# Substitutions in an antibody Fv modelled against an ArsC family reductase

Target, an ArsC family reductase from Gammaproteobacteria: MILYGIKNCDTVKKARKWLEQNEHAFEFHDFRQDGLTEQQVENWAKLIGWETLFNKRSTSYRALADDVKASLNEASAIKLMTEQPTLIKRPVLERDNQIINGFKADSYQAWLNQ

Starting Fv, heavy and light variable domains: VH: QVQLVQSGAEVKKPGSSVKVSCKASGGRSKLLLASWVRQAPGQGLEWMGWIFPIVDIANYAQKFQGRVIITADESSNTAYMELNSLKSEDTAVYYCAKQDLLFDEDNEDSGVLALDIWGQGTMVTVSS VL: DIVLTQTPLSLPVSLGDQASISCRSSQSLVNSDGNTPLHWYLQKPGQSPKLLIYKVSNRFSGVPDRFSGSGSGTDFTLKISRVEAEDLGVYFCSQLFPNQPTTFGAGTKLELK

Predicted starting complex, target first:
Amino acid sequence: MILYGIKNCDTVKKARKWLEQNEHAFEFHDFRQDGLTEQQVENWAKLIGWETLFNKRSTSYRALADDVKASLNEASAIKLMTEQPTLIKRPVLERDNQIINGFKADSYQAWLNQ
Amino acid sequence: QVQLVQSGAEVKKPGSSVKVSCKASGGRSKLLLASWVRQAPGQGLEWMGWIFPIVDIANYAQKFQGRVIITADESSNTAYMELNSLKSEDTAVYYCAKQDLLFDEDNEDSGVLALDIWGQGTMVTVSS
Amino acid sequence: DIVLTQTPLSLPVSLGDQASISCRSSQSLVNSDGNTPLHWYLQKPGQSPKLLIYKVSNRFSGVPDRFSGSGSGTDFTLKISRVEAEDLGVYFCSQLFPNQPTTFGAGTKLELK
């Protein structure tokens, strides 16, 4: 099981702590240190949809000009998330080529029981 | 360590055009946003416009609307600024600057845009 | 356009002095997300501008702790606790408020008496 994110983000810290406290084995992948490819982001967008993957509530998104925001589509969103991972709704938890993103304890519990 | 390397100095006649290039190198990141800023001799900084290469959207300061064209080549990680109908008052150093999201050191939930890396500048002289 | 007014325009100092530079905005720079995109640059003689302080008070990488920024709303200050020779040059404030043209203050020249 792999948990992807940025180690200094609050939701990523909460997810790591929950997985450790509930004794789930996982590897942590930090986008800043370990990298991120456009292909990886594209694969995630195919699994859950780019709009589920993209974090429109982030300050990173709110810093963008309105005409840039209005131009977003699947192709441009994948490129943007690759270049600016803070636009990804983090963390991404991957198991057996399936993912969930964001952190809620009950969602993790339900997903891990599948 | 991203660096912005600009094309060399140019001497132009009034009424002509100039195209300055700005290549980002030395890092893995693509150029997200780039601004062009000029500085006439002994003067302050004047923003000309920005380009967002990924979506191919540019925006220009009103003063330069109709005379400036800012473009980018995403594959070469290079931005360009073309200024047309040159006048003597266009004599300036032209800078490109990388516009990045900057965060608090220990918290990457809150980011702002800033011009954090600047090119070396390109002197454009417009004289008869 | 958002106007940034810097004072003083020239600041003569001796090495070791404390220096203080003001930047005043024609409108509040507090964005709807609570962030304030107000930044400070130093342009040393013959060089391009370099980022010193971003988001009012954050030192950029490699900037000595003798530089500090403060302020809110429309009033901002850059302070240098002990001026060194490498600090001489022109200081600019700048704002990158969303959906607004980027603007700069006119600059403050920090120079020896």

The site was mostly helical. In the starting design, heavy CDR-H2 covered a hydrophobic patch formed by target Leu64, Val68 and Leu80. Heavy CDR-H3 reached a more polar region around target Cys9, Arg32, Thr59 and Arg90, while the light chain met target Thr59 and Asp66.

Each effect below rests on a model's rating of a predicted interface, so structures and outcomes alike were computed, not measured. Every mutant was built on and compared with the template, the best design so far. Numbering is sequential along each chain.

## Heavy p.Phe52Leu

Heavy p.Phe52Leu, in CDR-H2, caused a large decrease in predicted affinity. The phenylalanine had lain against target Leu64, Val68 and Leu80, whereas leucine reached only Val68. Heavy Lys30 also lost its backbone hydrogen bond to target Glu83. Since leucine is hydrophobic too, the patch probably needed the breadth of the aromatic ring.

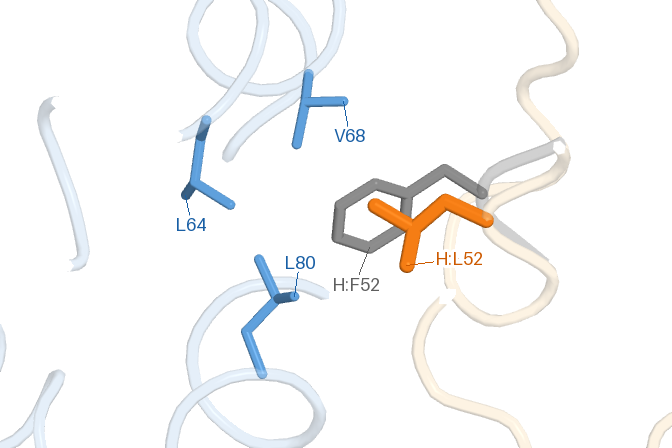
Heavy p.Phe52Leu beside target Leu64, Val68 and Leu80, with the old side chain gray, the new one orange and target residues blue. Throughout, dashed lines are the polar contacts of just the one model drawn; some don't hold up in repeat predictions, and the text doesn't count them.

## Heavy p.Phe103Val/p.Glu105Pro

With heavy p.Phe103Val/p.Glu105Pro in CDR-H3, predicted affinity was essentially unchanged. Phe103 had rested on target Thr86, and the smaller valine only grazed Thr86 and Arg32. Heavy residue 105 brushed target Asn8 as either glutamate or proline. This ring appeared more dispensable than heavy Phe52.

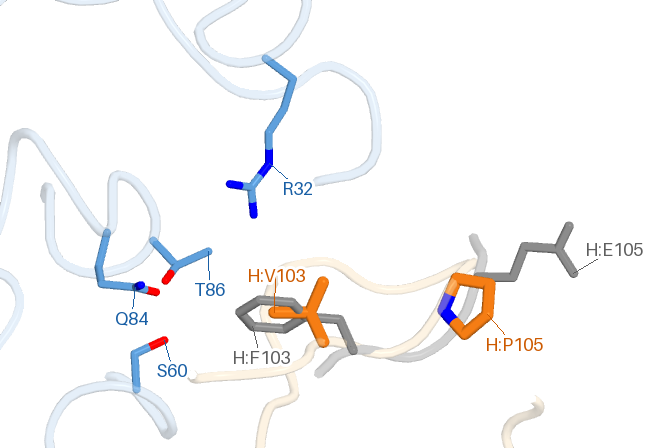
Heavy p.Phe103Val/p.Glu105Pro with target Arg32, Ser60, Gln84 and Thr86.

## Light p.Asp33Asn/p.Pro98Asn

Light p.Asp33Asn/p.Pro98Asn was a poorer predicted binder. In CDR-L1, firm contact between Asp33 and target Thr59 gave way to a faint approach to Thr59 and Arg62. In CDR-L3, Pro98 had skimmed target Arg62 and Ala63, and asparagine skimmed only Arg62. Heavy Glu108 lost target Ile6 and its salt bridge to Arg32, though new heavy-chain contacts formed elsewhere. Either the missing charge or the loss of proline's rigidity could have been responsible.

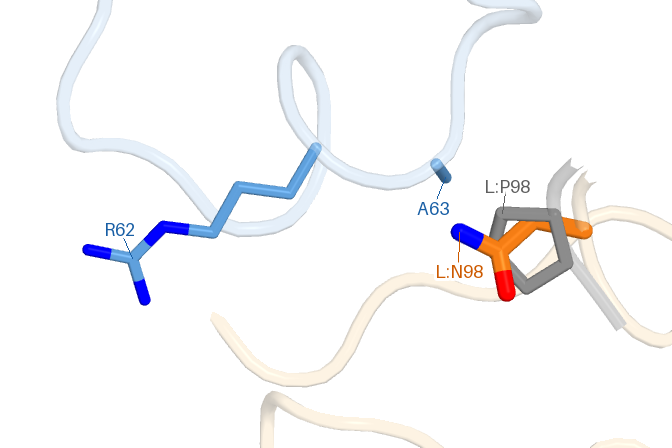
Light p.Pro98Asn near target Arg62 and Ala63.

## Heavy p.Leu102Phe/p.Glu108Asp

Heavy p.Leu102Phe/p.Glu108Asp, in CDR-H3, was expected neither to help nor to hurt. Residue 102 had no stable target contact in either form. Glu108 had met target Ile6 and paired with Arg32; the shorter aspartate met Cys9 and paired with Arg90, which heavy Asp109 gave up. The loop's acids seemed able to trade partners at little cost.

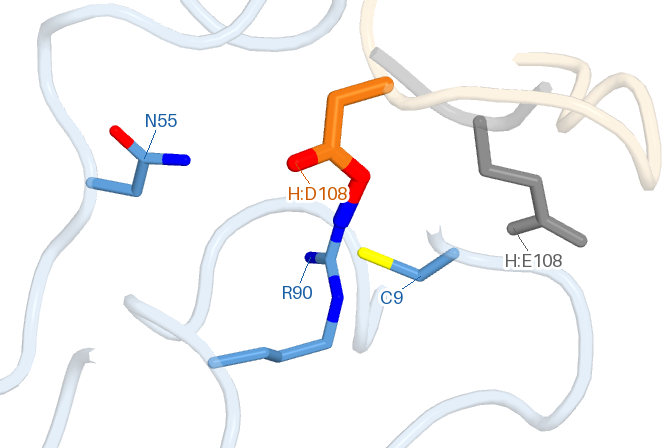
Heavy p.Glu108Asp with target Cys9, Asn55 and Arg90, the old binder laid onto the new pose.

## Heavy p.Glu108Ser

Heavy p.Glu108Ser alone left predicted affinity about level. Serine kept the contact with target Ile6 but, being uncharged, dropped the salt bridge to Arg32. That ion pair evidently added little in this template, perhaps because pairing charges near a surface scarcely repays the cost of removing their water.

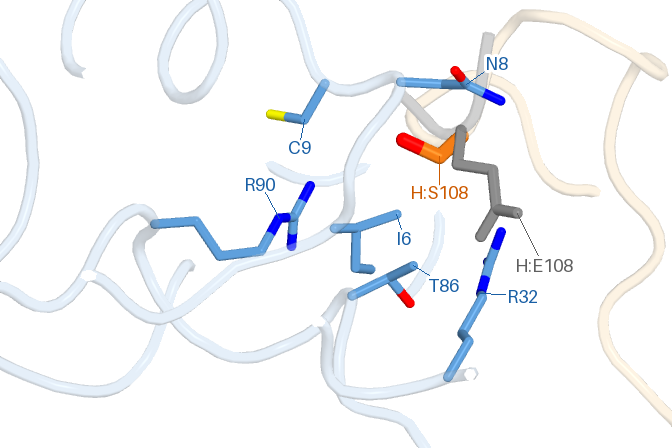
Heavy p.Glu108Ser among target Ile6, Asn8, Cys9, Arg32, Thr86 and Arg90.

## Heavy p.Leu101Gly/p.Gly111Thr

Heavy p.Leu101Gly/p.Gly111Thr was expected to hurt severely. In the template's CDR-H3, Leu101 lay against target Ser60 and Gln84, and the backbone of Gly111 hydrogen-bonded to target Thr59. The mutant could not be placed reliably on the target. Removing leucine may have left a gap, or the branched threonine may have disfavored a backbone shape open to glycine.

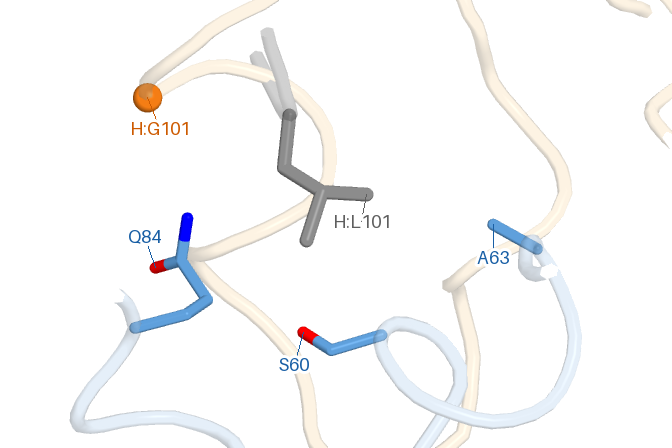
Heavy p.Leu101Gly, laid onto the earlier design's pose, with target Ser60, Ala63 and Gln84.

## Heavy p.Ser29Leu/p.Asp109Gln

Predicted affinity decreased with heavy p.Ser29Leu/p.Asp109Gln. In CDR-H3, Asp109 had touched target Cys9, hydrogen-bonded to the backbone of Asp10 despite their like charges, and paired with Arg90. Glutamine kept only the main-chain bond to target Thr59. In CDR-H1, leucine lost Ser29's slight contact with target Glu83, and heavy Lys30 left Glu83 and came near the like-charged target Lys79. Heavy Glu74 also lost its salt bridge to Lys79. With both regions disturbed, neither substitution could be singled out.

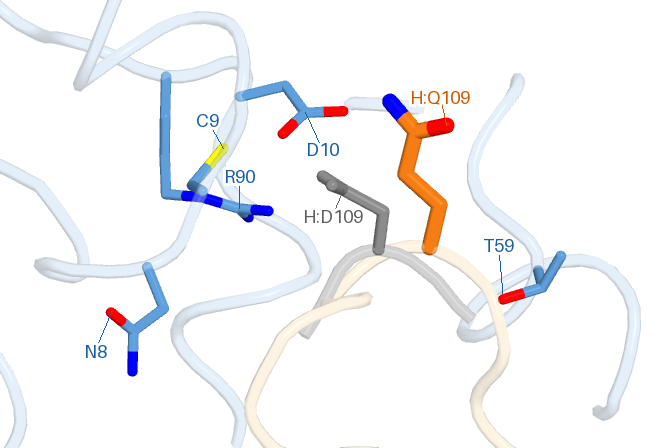
Heavy p.Asp109Gln with target Asn8, Cys9, Asp10, Thr59 and Arg90.

## Heavy p.Asp100Ser / light p.Asp33Gln

Heavy p.Asp100Ser / light p.Asp33Gln was a better predicted binder and became the template. The longer light Gln33 kept target Thr59 and also reached Arg62. Heavy residue 100, in CDR-H3, made no steady contact before or after, but its loop rearranged. Heavy Asp106 hydrogen-bonded to target Asn8, and heavy Glu108 left target Ile6 and Arg32 for Cys9, Thr59 and Arg90, replacing heavy Asp109 as the partner of Arg90. The gain could have come from glutamine's reach, from removing a charge in an acidic loop, or both.

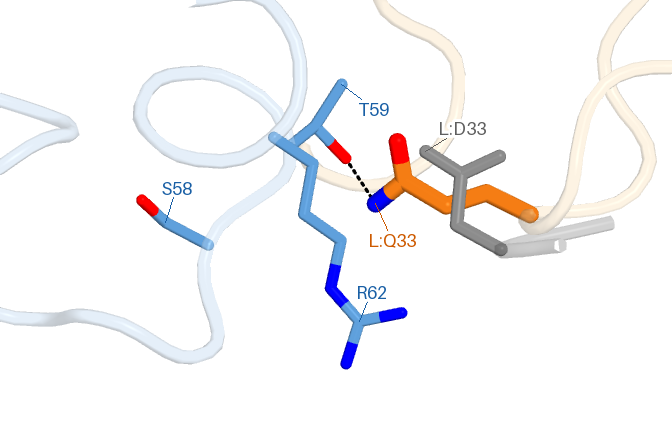
Light p.Asp33Gln beside target Ser58, Thr59 and Arg62.

## Heavy p.Glu108Ser / light p.Pro98Leu

On the new template, heavy p.Glu108Ser / light p.Pro98Leu was expected to hurt. Serine gave up Glu108's bonds to target Thr59 and Arg90 and sat only loosely near Cys9. Light Leu98 met target Leu64 and Ala65, where proline had met Ala63, and heavy Trp50, Phe52 and Ile54 lost target Val68, Leu80 and Ser76, respectively. Ser108 had been tolerated earlier, which suggested that the bulkier leucine displaced CDR-H2, though Glu108 may have mattered more in its new position.

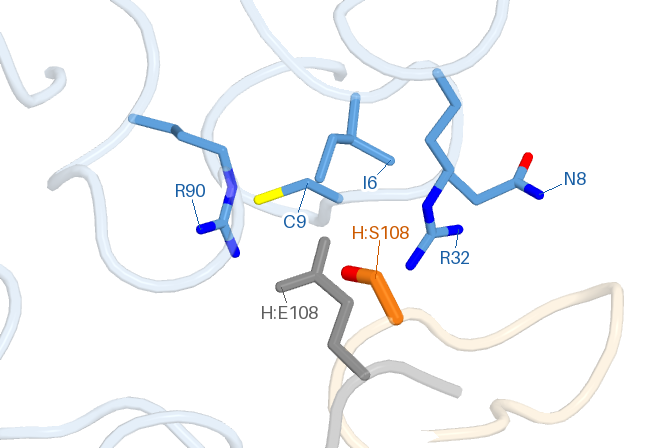
Heavy p.Glu108Ser with target Ile6, Asn8, Cys9, Arg32 and Arg90.

## Heavy p.Phe52Asp/p.Ile57Leu

Heavy p.Phe52Asp/p.Ile57Leu, in CDR-H2, was a far poorer predicted binder. Leu57 preserved isoleucine's contacts with target Asp67 and Val68. Asp52, like the earlier leucine at that position, kept Val68 but lost Leu64 and Leu80, and it put a charge against a nonpolar surface. Heavy Trp50 lost target Val68, and heavy Lys30 lost target Glu83. Removal of the ring was the likelier cause.

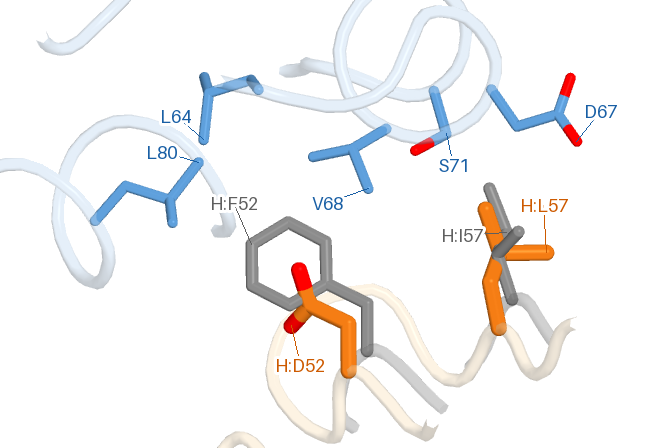
Heavy p.Phe52Asp/p.Ile57Leu with target Leu64, Asp67, Val68, Ser71 and Leu80.

## Light p.Leu96Val

Light p.Leu96Val increased predicted affinity and was carried forward. Neither side chain at this CDR-L3 position had a lasting target contact, and the only interface change was the loss of the hydrogen bond from heavy Asp106 to target Asn8. The contacts did not explain the gain; an indirect effect on loop packing was possible.

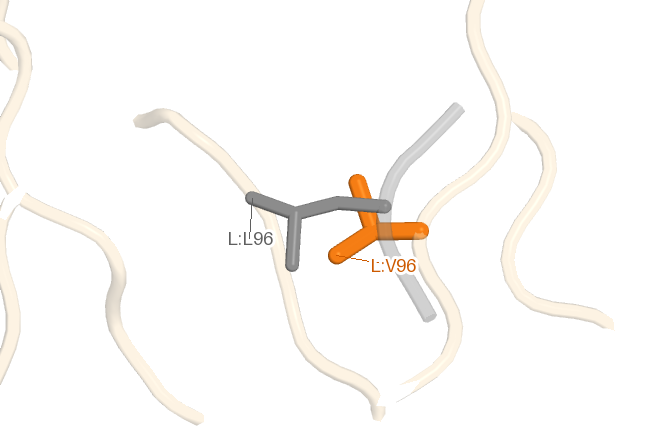
Light p.Leu96Val, with no target residue close enough to be drawn.

## Heavy p.Leu32Ile

Heavy p.Leu32Ile, in CDR-H1, made an about equally good predicted binder. Isoleucine kept leucine's contact with target Glu83 and added Gln84, and heavy Asp106 regained its bond to target Asn8. The extra contacts brought no evident benefit, and the template kept leucine.

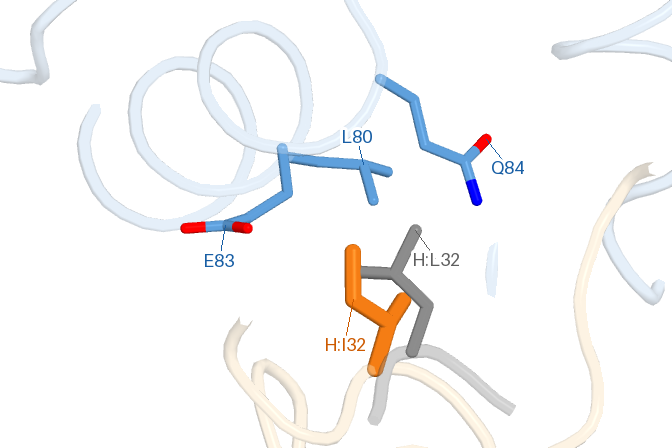
Heavy p.Leu32Ile beside target Leu80, Glu83 and Gln84.

## Heavy p.Ile57Pro / light p.Gln33Arg

Predicted affinity fell sharply with heavy p.Ile57Pro / light p.Gln33Arg. Heavy Ile57 had covered target Asp67 and Val68, and light Gln33 had met target Thr59 and Arg62, but no dependable binding arrangement emerged for the mutant. Proline could have distorted CDR-H2, while arginine could have been repelled by target Lys56, Arg57 and Arg62. The pairing left these explanations unresolved.

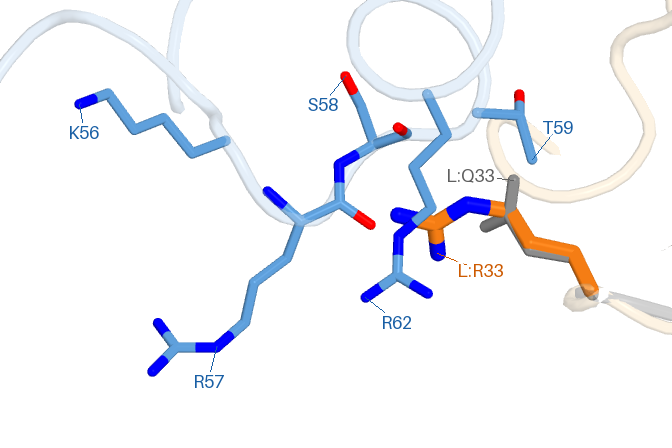
Light p.Gln33Arg, laid onto the earlier design's pose, with target Lys56, Arg57, Ser58, Thr59 and Arg62.

## Light p.Gln33Asp/p.Asn35Asp

Light p.Gln33Asp/p.Asn35Asp, in CDR-L1, was expected to help and became the template. The restored Asp33 kept glutamine's contacts with target Thr59 and Arg62 and added a salt bridge to Arg62, absent in the starting design. Light Asp35 lost asparagine's faint contact with Thr59. Heavy Glu108 left target Arg90, returned to Ile6 and formed a main-chain hydrogen bond with Asn8, while heavy Leu101 gained target Gln84. A more acidic loop plausibly suited this basic stretch of the target, although neither substitution was tested alone.

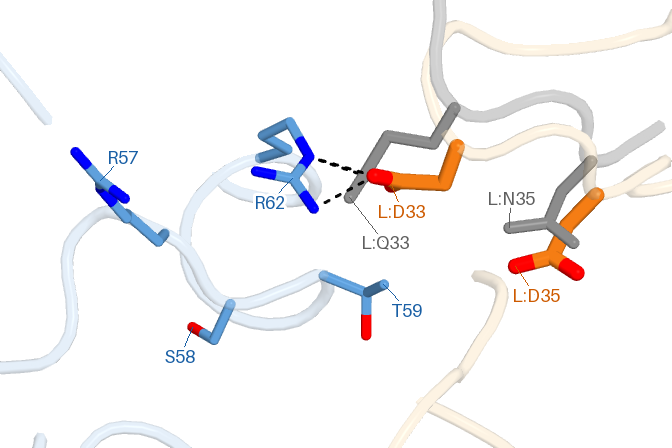
Light p.Gln33Asp/p.Asn35Asp near target Arg57, Ser58, Thr59 and Arg62.

## Heavy p.Ile54Phe/p.Asp109Ser

Heavy p.Ile54Phe/p.Asp109Ser lowered predicted affinity. In CDR-H2, phenylalanine kept target Lys79 and Leu80 but exchanged Ser76 for Glu83. Ser109, like Gln109 before it, held only the backbone bond to target Thr59, losing Cys9 and Asp10. Heavy Glu108 also lost its bond to target Asn8. The repeated pattern suggested that aspartate anchored this part of CDR-H3, though the bulkier Phe54 may have contributed.

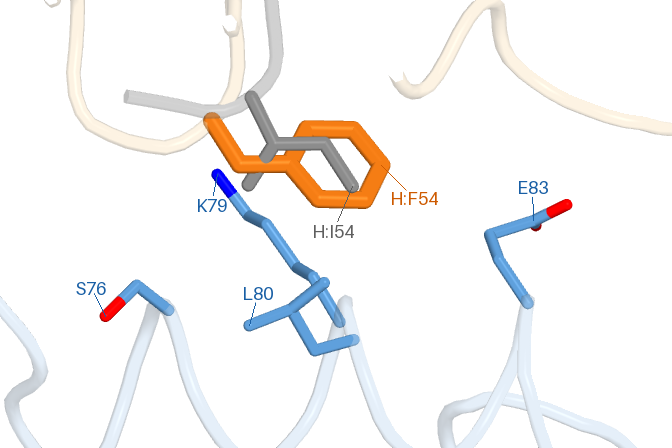
Heavy p.Ile54Phe with target Ser76, Lys79, Leu80 and Glu83.

## Heavy p.Leu32Val/p.Ile57Ala

Heavy p.Leu32Val/p.Ile57Ala had no clear effect on predicted affinity. Val32 touched target Glu83, whereas leucine in this template had touched Leu80. Ala57 lost target Asp67 and only grazed Val68, and heavy Leu101 lost target Gln84. Tolerance of both smaller side chains suggested that these positions were peripheral, and that lost Ile57 contacts alone had not caused the earlier decrease with proline.

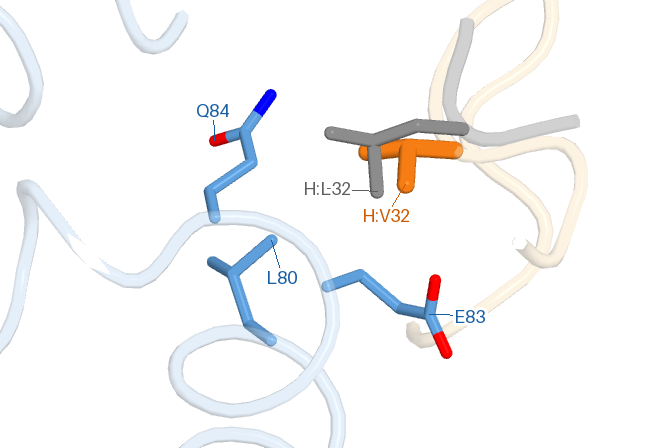
Heavy p.Leu32Val beside target Leu80, Glu83 and Gln84.

## Heavy p.Leu101Gly/p.Asp109Gly

Heavy p.Leu101Gly/p.Asp109Gly was a much poorer predicted binder. Leu101 had fitted against target Ser60, Ala63 and Gln84, and Asp109 had engaged target Cys9, Asp10 and Thr59. The mutant's position on the target was too uncertain to assign contacts. The glycines removed both side chains and probably made CDR-H3 more flexible. Both mutants with Gly101 behaved this way, implicating the leucine without isolating it.

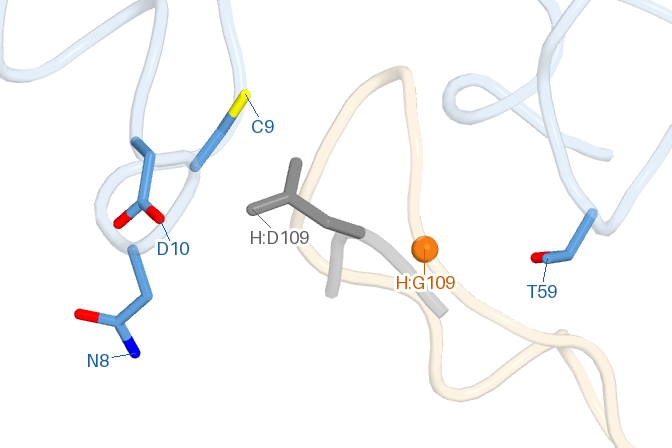
Heavy p.Asp109Gly with target Asn8, Cys9, Asp10 and Thr59.

## The best design

The last template carried heavy p.Asp100Ser and light p.Asn35Asp/p.Leu96Val, with light residue 33 back at aspartate. It was a far better predicted binder than the start, with a confidently modelled interface. None of the three changed residues made a steady target contact, so their effects were probably indirect.

Final Fv: VH: QVQLVQSGAEVKKPGSSVKVSCKASGGRSKLLLASWVRQAPGQGLEWMGWIFPIVDIANYAQKFQGRVIITADESSNTAYMELNSLKSEDTAVYYCAKQSLLFDEDNEDSGVLALDIWGQGTMVTVSS VL: DIVLTQTPLSLPVSLGDQASISCRSSQSLVNSDGDTPLHWYLQKPGQSPKLLIYKVSNRFSGVPDRFSGSGSGTDFTLKISRVEAEDLGVYFCSQVFPNQPTTFGAGTKLELK

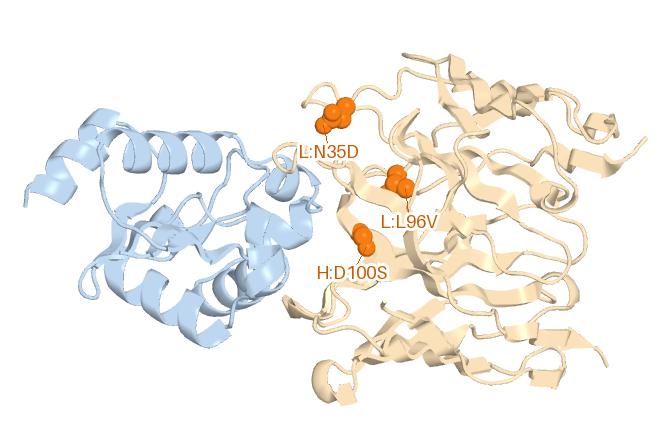
The final complex, with the target pale blue, the binder pale orange and side chains that differ from the start as orange spheres.

## What the target wanted from a binder

The predictions most clearly favored a broad aromatic side chain at heavy 52, spanning target Leu64, Val68 and Leu80 and flanked by hydrophobic heavy Trp50 and Ile54. On evidence from paired substitutions, they also favored leucine at heavy 101 against target Ser60, Ala63 and Gln84, aspartate at heavy 109 beside target Cys9 and Asp10, and glycine at heavy 111 by target Thr59.

In the light chain, they favored an acidic CDR-L1 facing target Arg62, proline at 98 and valine over leucine at 96. Light Asn99 hydrogen-bonded to target Asp66 but was never varied. Heavy 32, 57 and 103 accepted smaller nonpolar side chains, and heavy 108 could lose its charge in the starting design.

The predictions argued against a smaller or charged residue at heavy 52 and, less conclusively, against glycine at heavy 101, replacing heavy Asp109, proline at heavy 57 and a positive charge at light 33.